# A nanobody against ferrous iron transport protein A

The binder covers a patch of the target made of a short strand, the loops near it and parts of the flanking helices, where hydrophobic side chains lie among several charged ones. The target is ferrous iron transport protein A from an Acholeplasmataceae bacterium, and the binder is a 122-residue nanobody. All structures and outcomes here come from computational prediction of the interface, not from measurement.

Target sequence: MRKLVSLNMLKIGQTLSVRELSGPKDIKYKLYDLGITKGVKLTLISKSPLGDPFNILVRGYNLAIEKELAIKIKGTLL

Starting binder: QVQLQESGGGLVQPGGSLRLSCSASGSGYILYSMGWYRQALGKQRELVANINTGGNTWYIDSVKGRFTISRDNAKNMVYLQMNSLKPEDTAVYFCNANMRRLGVRYIIQSYWGQGTQVTVSS

Modelled complex:
């Protein structure tokens, strides 16, 4: 079984397959609305050199998120 | 609702200086960072300098020691002082702001100005 890592721990260009989403129900529903569900692939496209935001590719579109949200998305590194 | 407006571009001789300014207008946002990107003809847009609300700065290596980014925290303004300009600095310079709307958690939106031309040539 592969190790789970948080999205915030990826290097630029790495892809994560989502396995766990943490946080309150309203946050999980927001993630679902954005197309971030179990089994979805997320690629880290860029990261601000000063921290936030994390710019990810998901389902063919770009999305910029806070570090606090990136921490809540865990999965297996591909 | 958020609008960025750049000024200060122009034509300058090598070794000269320019100061770019950018204002971000609008309310109901939390600012994360502001910065300057540039795009030379036929090239991809690249980050030149970035500053966050805590005052931390970052510069691309090719401008370190020549360019200084600063901001006015009270006015949501960012400045780029460009000294010792070289022909390779010729580009359209774009102001960028990364913000989150109040009431919308976790999603950061990037806003861009229209760009200001900087030309360094004799």
């Amino acid at each position: 079984m592969r190790k789970l890592v948080s999205l915030n721990m990826l290097k630029i260009g790495q892809t994560l397959s989502v396995r766990e989403l943490s946080g309150p129900k309203d946050i999980k529903y927001k993630l679902y609305d954005l197309g971030i569900t179990k089994g979805v692939k997320l690629t880290l496209i860029s990261k601000s050199p000063l921290g936030d935001p994390f710019n990810i590719l998901v389902r063919g579109y770009n999305l910029a998120i806070e570090k606090e949200l990136a921490i809540k998305i865990k999965g297996t590194l591909l | 609702q958020v609008q960025l407006q750049e000024s200060g571009g122009g034509l300058v001789q090598p070794g000269g200086s320019l100061r770019l300014s950018c204002s971000a207008s609008g309310s109901g946002y939390i600012l994360y960072s502001m910065g300057w990107y540039r795009q030379a003809l036929g090239k991809q847009r690249e980050l030149v300098a970035n500053i966050n609300t805590g005052g931390n700065t970052w510069y691309i290596d090719s401008v370190k020691g020549r360019f200084t980014i600063s901001r006015d925290n009270a006015k949501n303004m960012v400045y780029l002082q460009m000294n010792s300009l070289k022909p390779e600095d010729t580009a359209v310079y774009f102001c960028n702001a990364n913000m989150r709307r109040l009431g919308v958690r976790y999603i950061i939106q990037s806003y861009w100005g229209q760009g200001t031309q900087v030309t360094v040539s004799s």

Numbering is sequential along each chain and follows no antibody scheme. Each trial makes replacements in the template, the best design up to that point, and is compared with it.

## CDR1 and CDR3

Trial 1 is S33Q+R105K. The binder's Ser33 in CDR1 has no steady target contact, and its Arg105 in CDR3 only grazes the target's Asp26 and Glu68. Predicted target engagement improves, and the variant becomes the template. Gln33 hydrogen-bonds to the target's Ser48 and Asp52 backbone and packs on its Leu50, while Lys105 forms a salt bridge with Asp26. Glutamine's longer reach and the new charge pair could both help, but this trial cannot separate them.

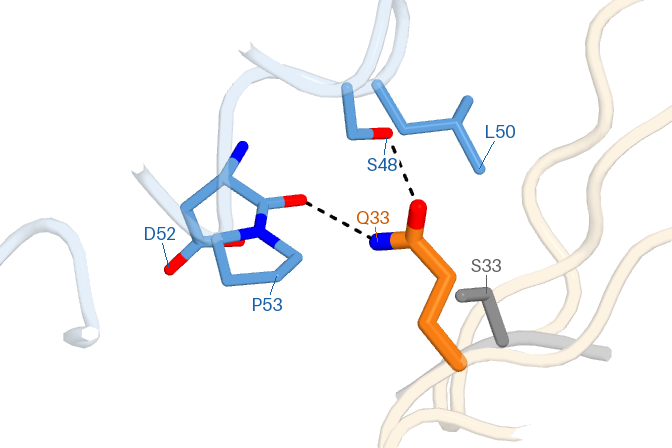
S33Q beside the target's Ser48, Leu50, Asp52 and Pro53, with the old side chain gray, the new one orange and target residues blue. The close-ups each come from a single predicted structure, whose polar contacts are dashed; the text counts only contacts that most of the models share.

Trial 2 is I107P. The binder's Ile107 packs against the target's Leu34 and Leu63. With proline in the sequence, predicted affinity is much lower, and the template stays. The variant has no reliable docked structure. Proline probably fills this hydrophobic site poorly, and it also constrains the backbone between residues that hydrogen-bond to the target.

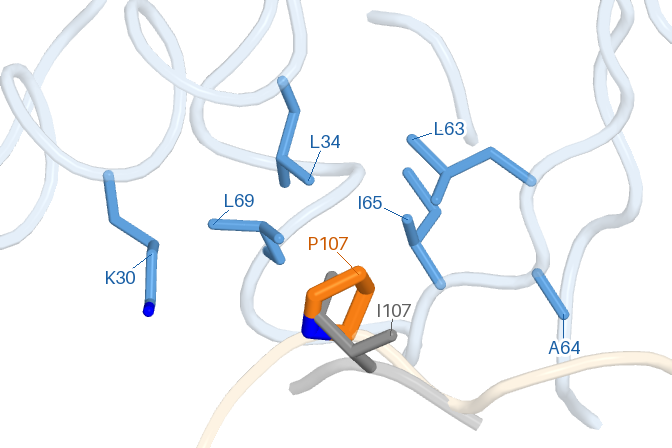
I107P with the target's Leu34, Leu63, Ala64 and Ile65.

Trial 3 is Y106D+I108S. The binder's Tyr106 lies against the target's Ile27, Glu68 and Leu69, and hydrogen-bonds to Glu68 and, through its backbone, to Glu66. The binder's Ile108 packs on the target's Pro53, Ala64 and Glu66 and bonds backbone to backbone with Ala64. Together, the replacements appear to disfavor binding strongly in the prediction, and both are dropped. No dependable pose emerges. Aspartate near the target's glutamates is a plausible problem, though neither replacement is tested alone.

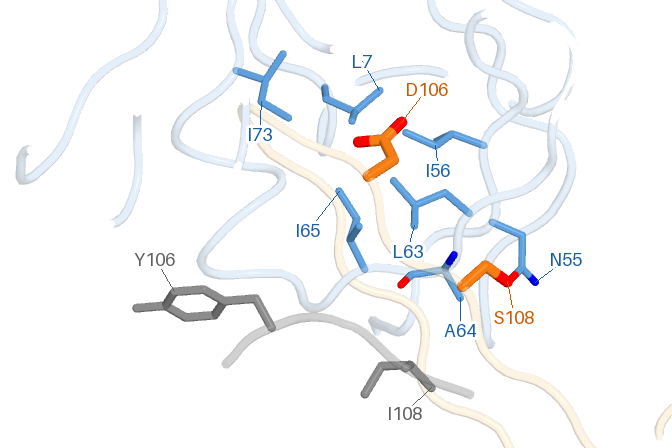
Y106D+I108S laid onto the template's pose, with target residues including Leu63, Ala64 and Ile65.

Trial 4 is I107T, again at the binder residue resting on the target's Leu34 and Leu63. In this model, it leaves the binder far worse at binding and is not kept. The placement of the binder is again uncertain. Threonine is branched like isoleucine but shorter and polar, so with the proline result it suggests that the site needs a sizeable hydrophobic side chain.

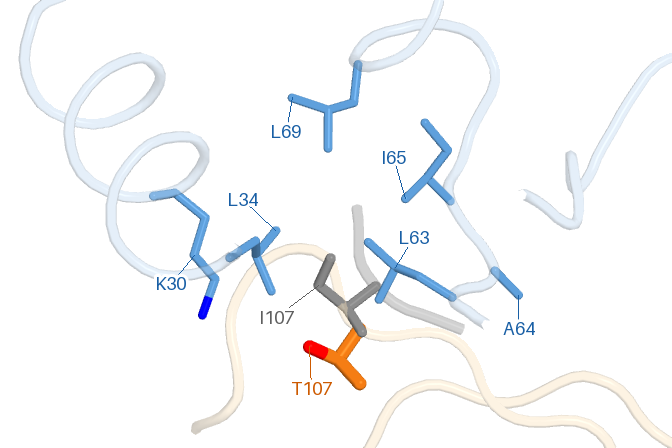
I107T laid onto the template's pose, near the target's Leu34, Leu63 and Ile65.

Trial 5 is I108G, which removes the binder side chain lying on the target's Pro53, Ala64 and Glu66. The binder is now expected to grip more tightly, and this variant becomes the template. Gly108 keeps the backbone hydrogen bond to Ala64. The binder's Ile107 gains packing on the target's Leu31 and Ile65, and its Gln33 on Pro53, although its Tyr106 loses a backbone hydrogen bond to Glu66. Removing bulk may let neighboring residues settle closer.

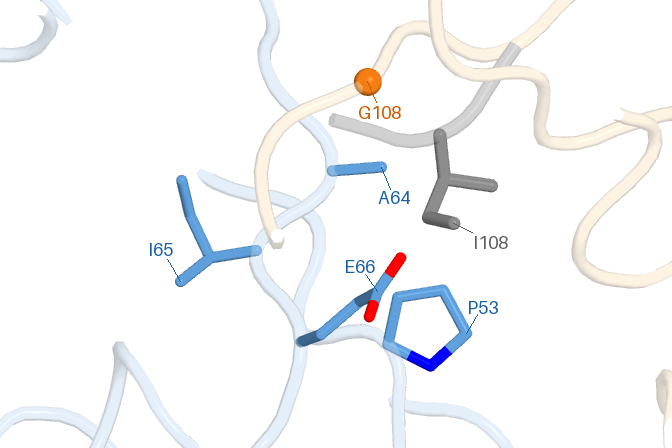
I108G with the target's Pro53, Ala64, Ile65 and Glu66.

## CDR2 and the middle of CDR3

Trial 6 is W58F. The binder's Trp58 in CDR2 covers Pro49 and Leu50 in a target loop. The computed effect on binding is a large reduction, so tryptophan stays. Phe58 touches the same residues, and the contacts alone do not explain the loss. The larger indole ring may cover them more fully.

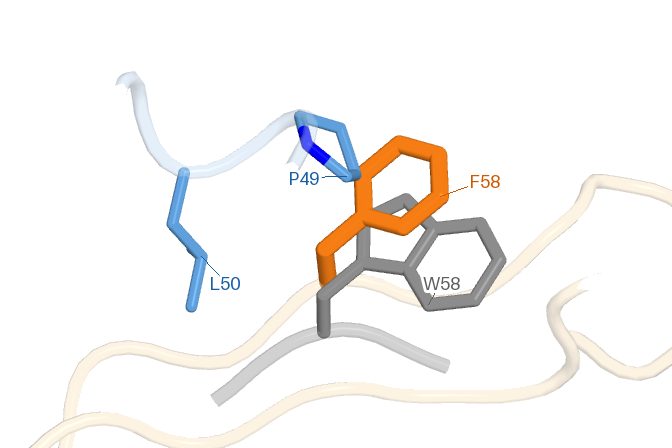
W58F against the target's Pro49 and Leu50.

Trial 7 is V104Y. The binder's Val104 packs on Lys30 in a target helix. Predicted engagement improves, and the replacement joins the template. Tyr104 keeps that contact and also reaches the target's Leu34. An aromatic ring plausibly suits the broad nonpolar surface formed by the lysine's carbon chain and the leucine.

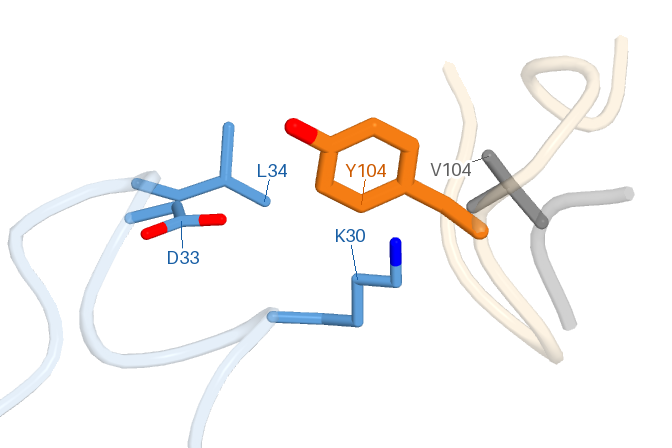
V104Y beside the target's Lys30, Asp33 and Leu34.

Trial 8 is L102P. The binder's Leu102 makes no lasting contact with the target. Once proline is in place, modelled affinity is higher, and the replacement is carried forward. Pro102 makes no lasting contact either, so the contacts offer no explanation. Proline might stiffen CDR3 in a shape that suits binding.

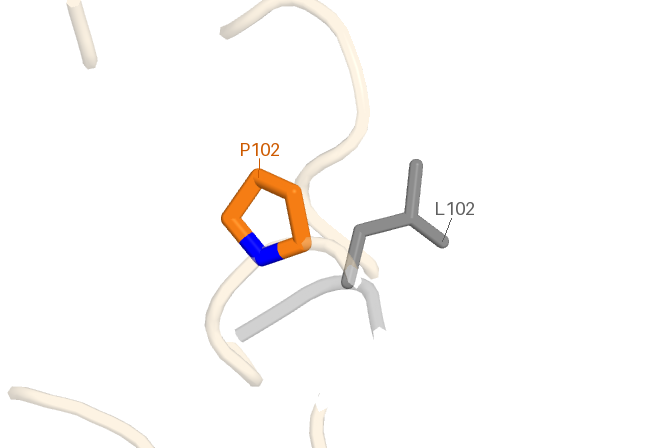
L102P, with no target residue close enough to be drawn.

## CDR3 along the target's strand

Trial 9 is G108Y. The binder's Gly108 meets the target only through its backbone hydrogen bond to Ala64. Taken on its own, tyrosine is predicted to disfavor binding strongly, and glycine stays. The variant yields no trustworthy pose. A large ring may be hard to fit where the backbones run together.

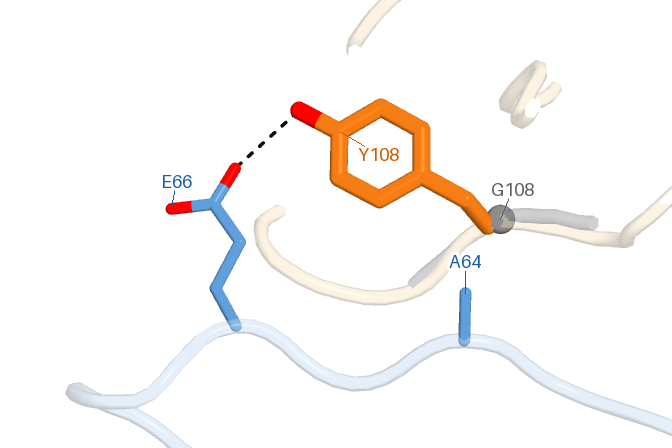
G108Y near the target's Ala64 and Glu66.

Trial 10 is G108N, at the same backbone contact with the target's Ala64. In this model, the binder is about as good at binding as before, and the template is unchanged. Asn108 keeps the backbone bond, packs on Ala64 and hydrogen-bonds to the target's Glu66. A modest polar side chain seems to fit, perhaps because its added contacts offset the room it takes.

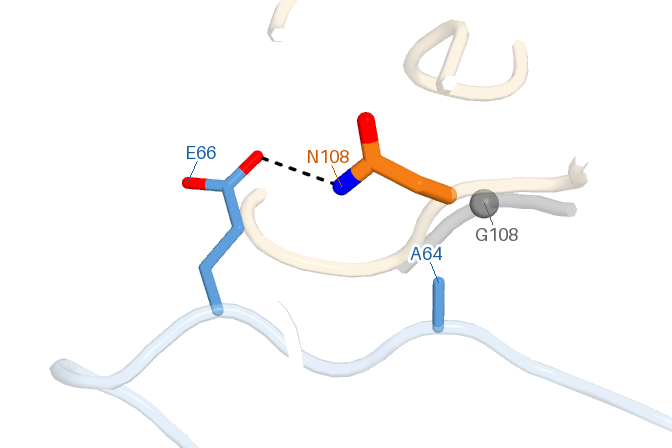
G108N with the target's Ala64 and Glu66.

Trial 11 is Y106V+G108Y. The binder's Tyr106 packs on the target's Ile27, Glu66, Glu68 and Leu69, and its backbone and that of Gly108 bond to Glu66 and Ala64 respectively. The variant is expected to grip far more loosely and is set aside. Both backbone bonds survive, and Tyr108 packs on Ala64 and Glu66 and hydrogen-bonds to the latter. However, Val106 misses Ile27 and Glu68, and the binder's Arg100 loses its salt bridge to Glu66. Since G108Y alone fares badly, the valine's share is unclear.

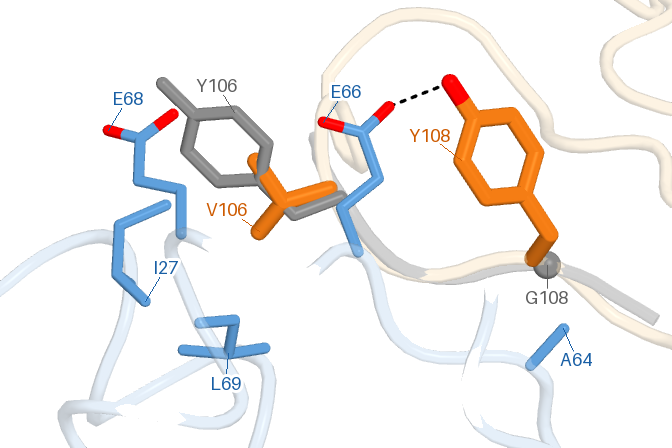
Y106V+G108Y with the target's Ile27, Ala64, Glu66, Glu68 and Leu69.

Trial 12 is Q109Y. The binder's Gln109 lightly brushes the target's Asn62, Leu63 and Ala64. The predicted effect on binding is a large reduction, and glutamine is retained. Tyr109 packs on the target's Leu34 and Leu63, and the binder's Ser110 gains hydrogen bonds to Asn55 and Asn62. Meanwhile the binder's Tyr32 loses its hydrogen bond and packing with the target's Asp52. The local gain may come with a shift that costs contact at CDR1.

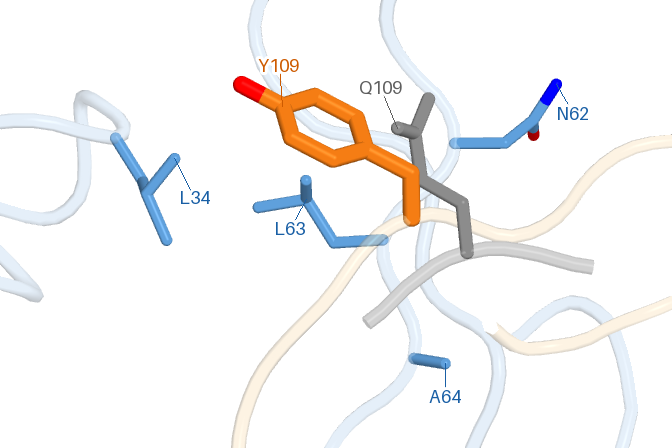
Q109Y with the target's Leu34, Asn62, Leu63 and Ala64.

Trial 13 is G108V, where the binder's glycine bonds to the backbone of the target's Ala64. Predicted engagement falls sharply, and the template stands. Val108 keeps that bond and packs on the target's Pro53, Ala64 and Glu66, much as isoleucine does. The binder's Tyr104, however, comes away from the target's Lys30 and Leu34. A side chain that branches next to the backbone may displace the rest of the loop.

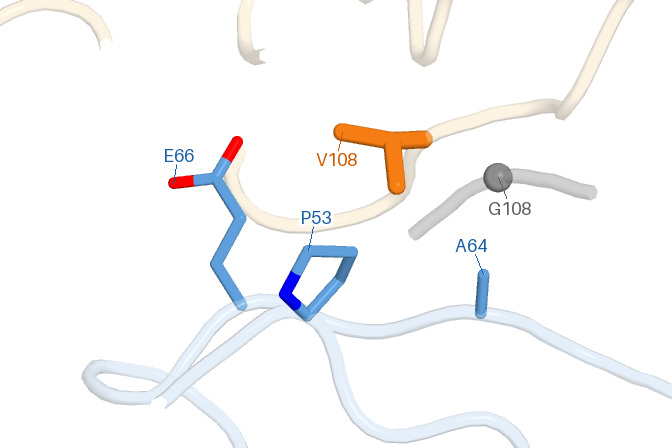
G108V with the target's Pro53, Ala64 and Glu66.

Trial 14 is Y106R, replacing the binder ring that lies on the target's Ile27, Glu66, Glu68 and Leu69. With arginine in the sequence, computed affinity is much lower, so tyrosine stays. No convincing pose is found. Despite the nearby glutamates, the site seems to need the ring's packing more than a complementary charge.

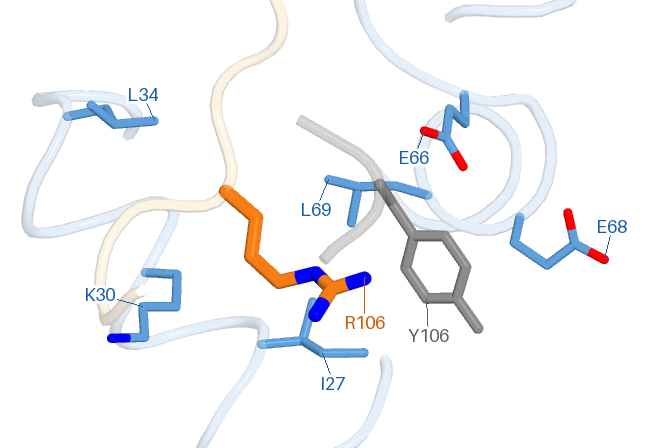
Y106R laid onto the template's pose, near the target's Ile27, Glu66, Glu68 and Leu69.

Trial 15 is K105R+G108Y. In the current template, the binder's Lys105 has no steady target contact, and its Gly108 bonds to the target's Ala64. The pair is predicted to disfavor binding strongly and is not kept. Arg105 packs on the target's Ile27, and Tyr108 keeps the backbone bond while packing on and hydrogen-bonding to Glu66. As in trial 11, the binder's Arg100 loses its Glu66 salt bridge and its Asn98 leaves the target's Pro53. Tyr108, common to both trials, is the likely cause.

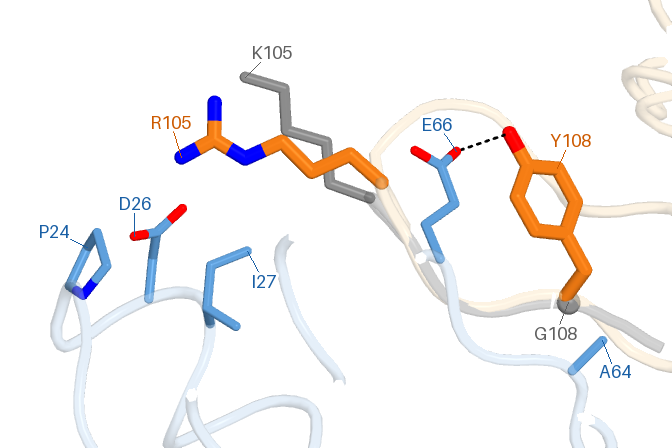
K105R+G108Y with the target's Asp26, Ile27, Ala64 and Glu66.

Trial 16 is Q109D, at the binder residue that skims the target's Asn62, Leu63 and Ala64. In this model, it leaves the binder far worse at binding, and the template remains. Asp109 skims the same residues, while the binder's Asn98 gains contacts with the target's Asn55 and Ala64. These contacts do not account for the drop. Asn98 also gains Ala64 with Q109Y, so both replacements may disturb how CDR3 sits.

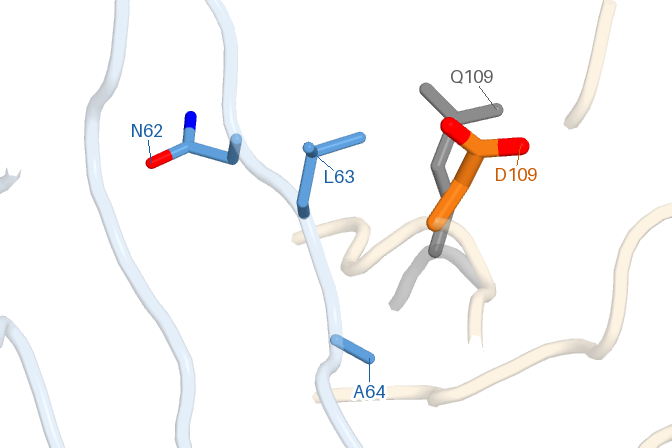
Q109D beside the target's Asn62, Leu63 and Ala64.

## The whole interface

The best design is the template from trial 8, carrying S33Q+L102P+V104Y+R105K+I108G. It is predicted to bind far better than the starting nanobody, and its interface is modelled with confidence.

Final binder: QVQLQESGGGLVQPGGSLRLSCSASGSGYILYQMGWYRQALGKQRELVANINTGGNTWYIDSVKGRFTISRDNAKNMVYLQMNSLKPEDTAVYFCNANMRRPGYKYIGQSYWGQGTQVTVSS

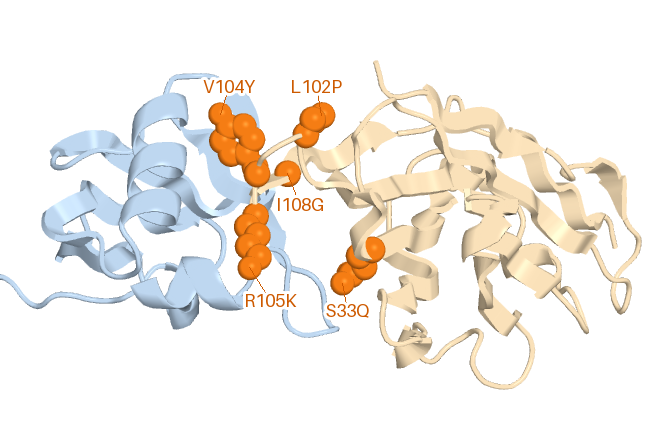
The final complex, with the target pale blue, the binder pale orange and the side chains that differ from the start as orange spheres.

The predictions favor a CDR3 whose backbone pairs with the target's Ala64 and Glu66, supported by hydrophobic packing. They favor tyrosine at binder position 106, over the target's Ile27 and Leu69, and isoleucine at 107, against Leu34, Ile65 and Leu69. Binder position 108 does best with glycine or asparagine. Tyrosine at 104 suits the target's Lys30 and Leu34, and proline at 102 is favored without steady contact.

On the target's Ser48 to Pro53 loop, the favored design places the binder's broad Trp58 ring over Pro49 and Leu50, with its Tyr32 and Gln33 supplying hydrogen bonds. Gln33 and Lys105 enter together, so their separate value is unknown. The binder's Arg100 pairs with the target's Glu66.

The predictions argue against arginine at binder position 106, proline or threonine at 107, valine, isoleucine or tyrosine at 108, tyrosine or aspartate at 109, and a smaller ring at 58. They favor added contacts only where the rest of the interface stays in place.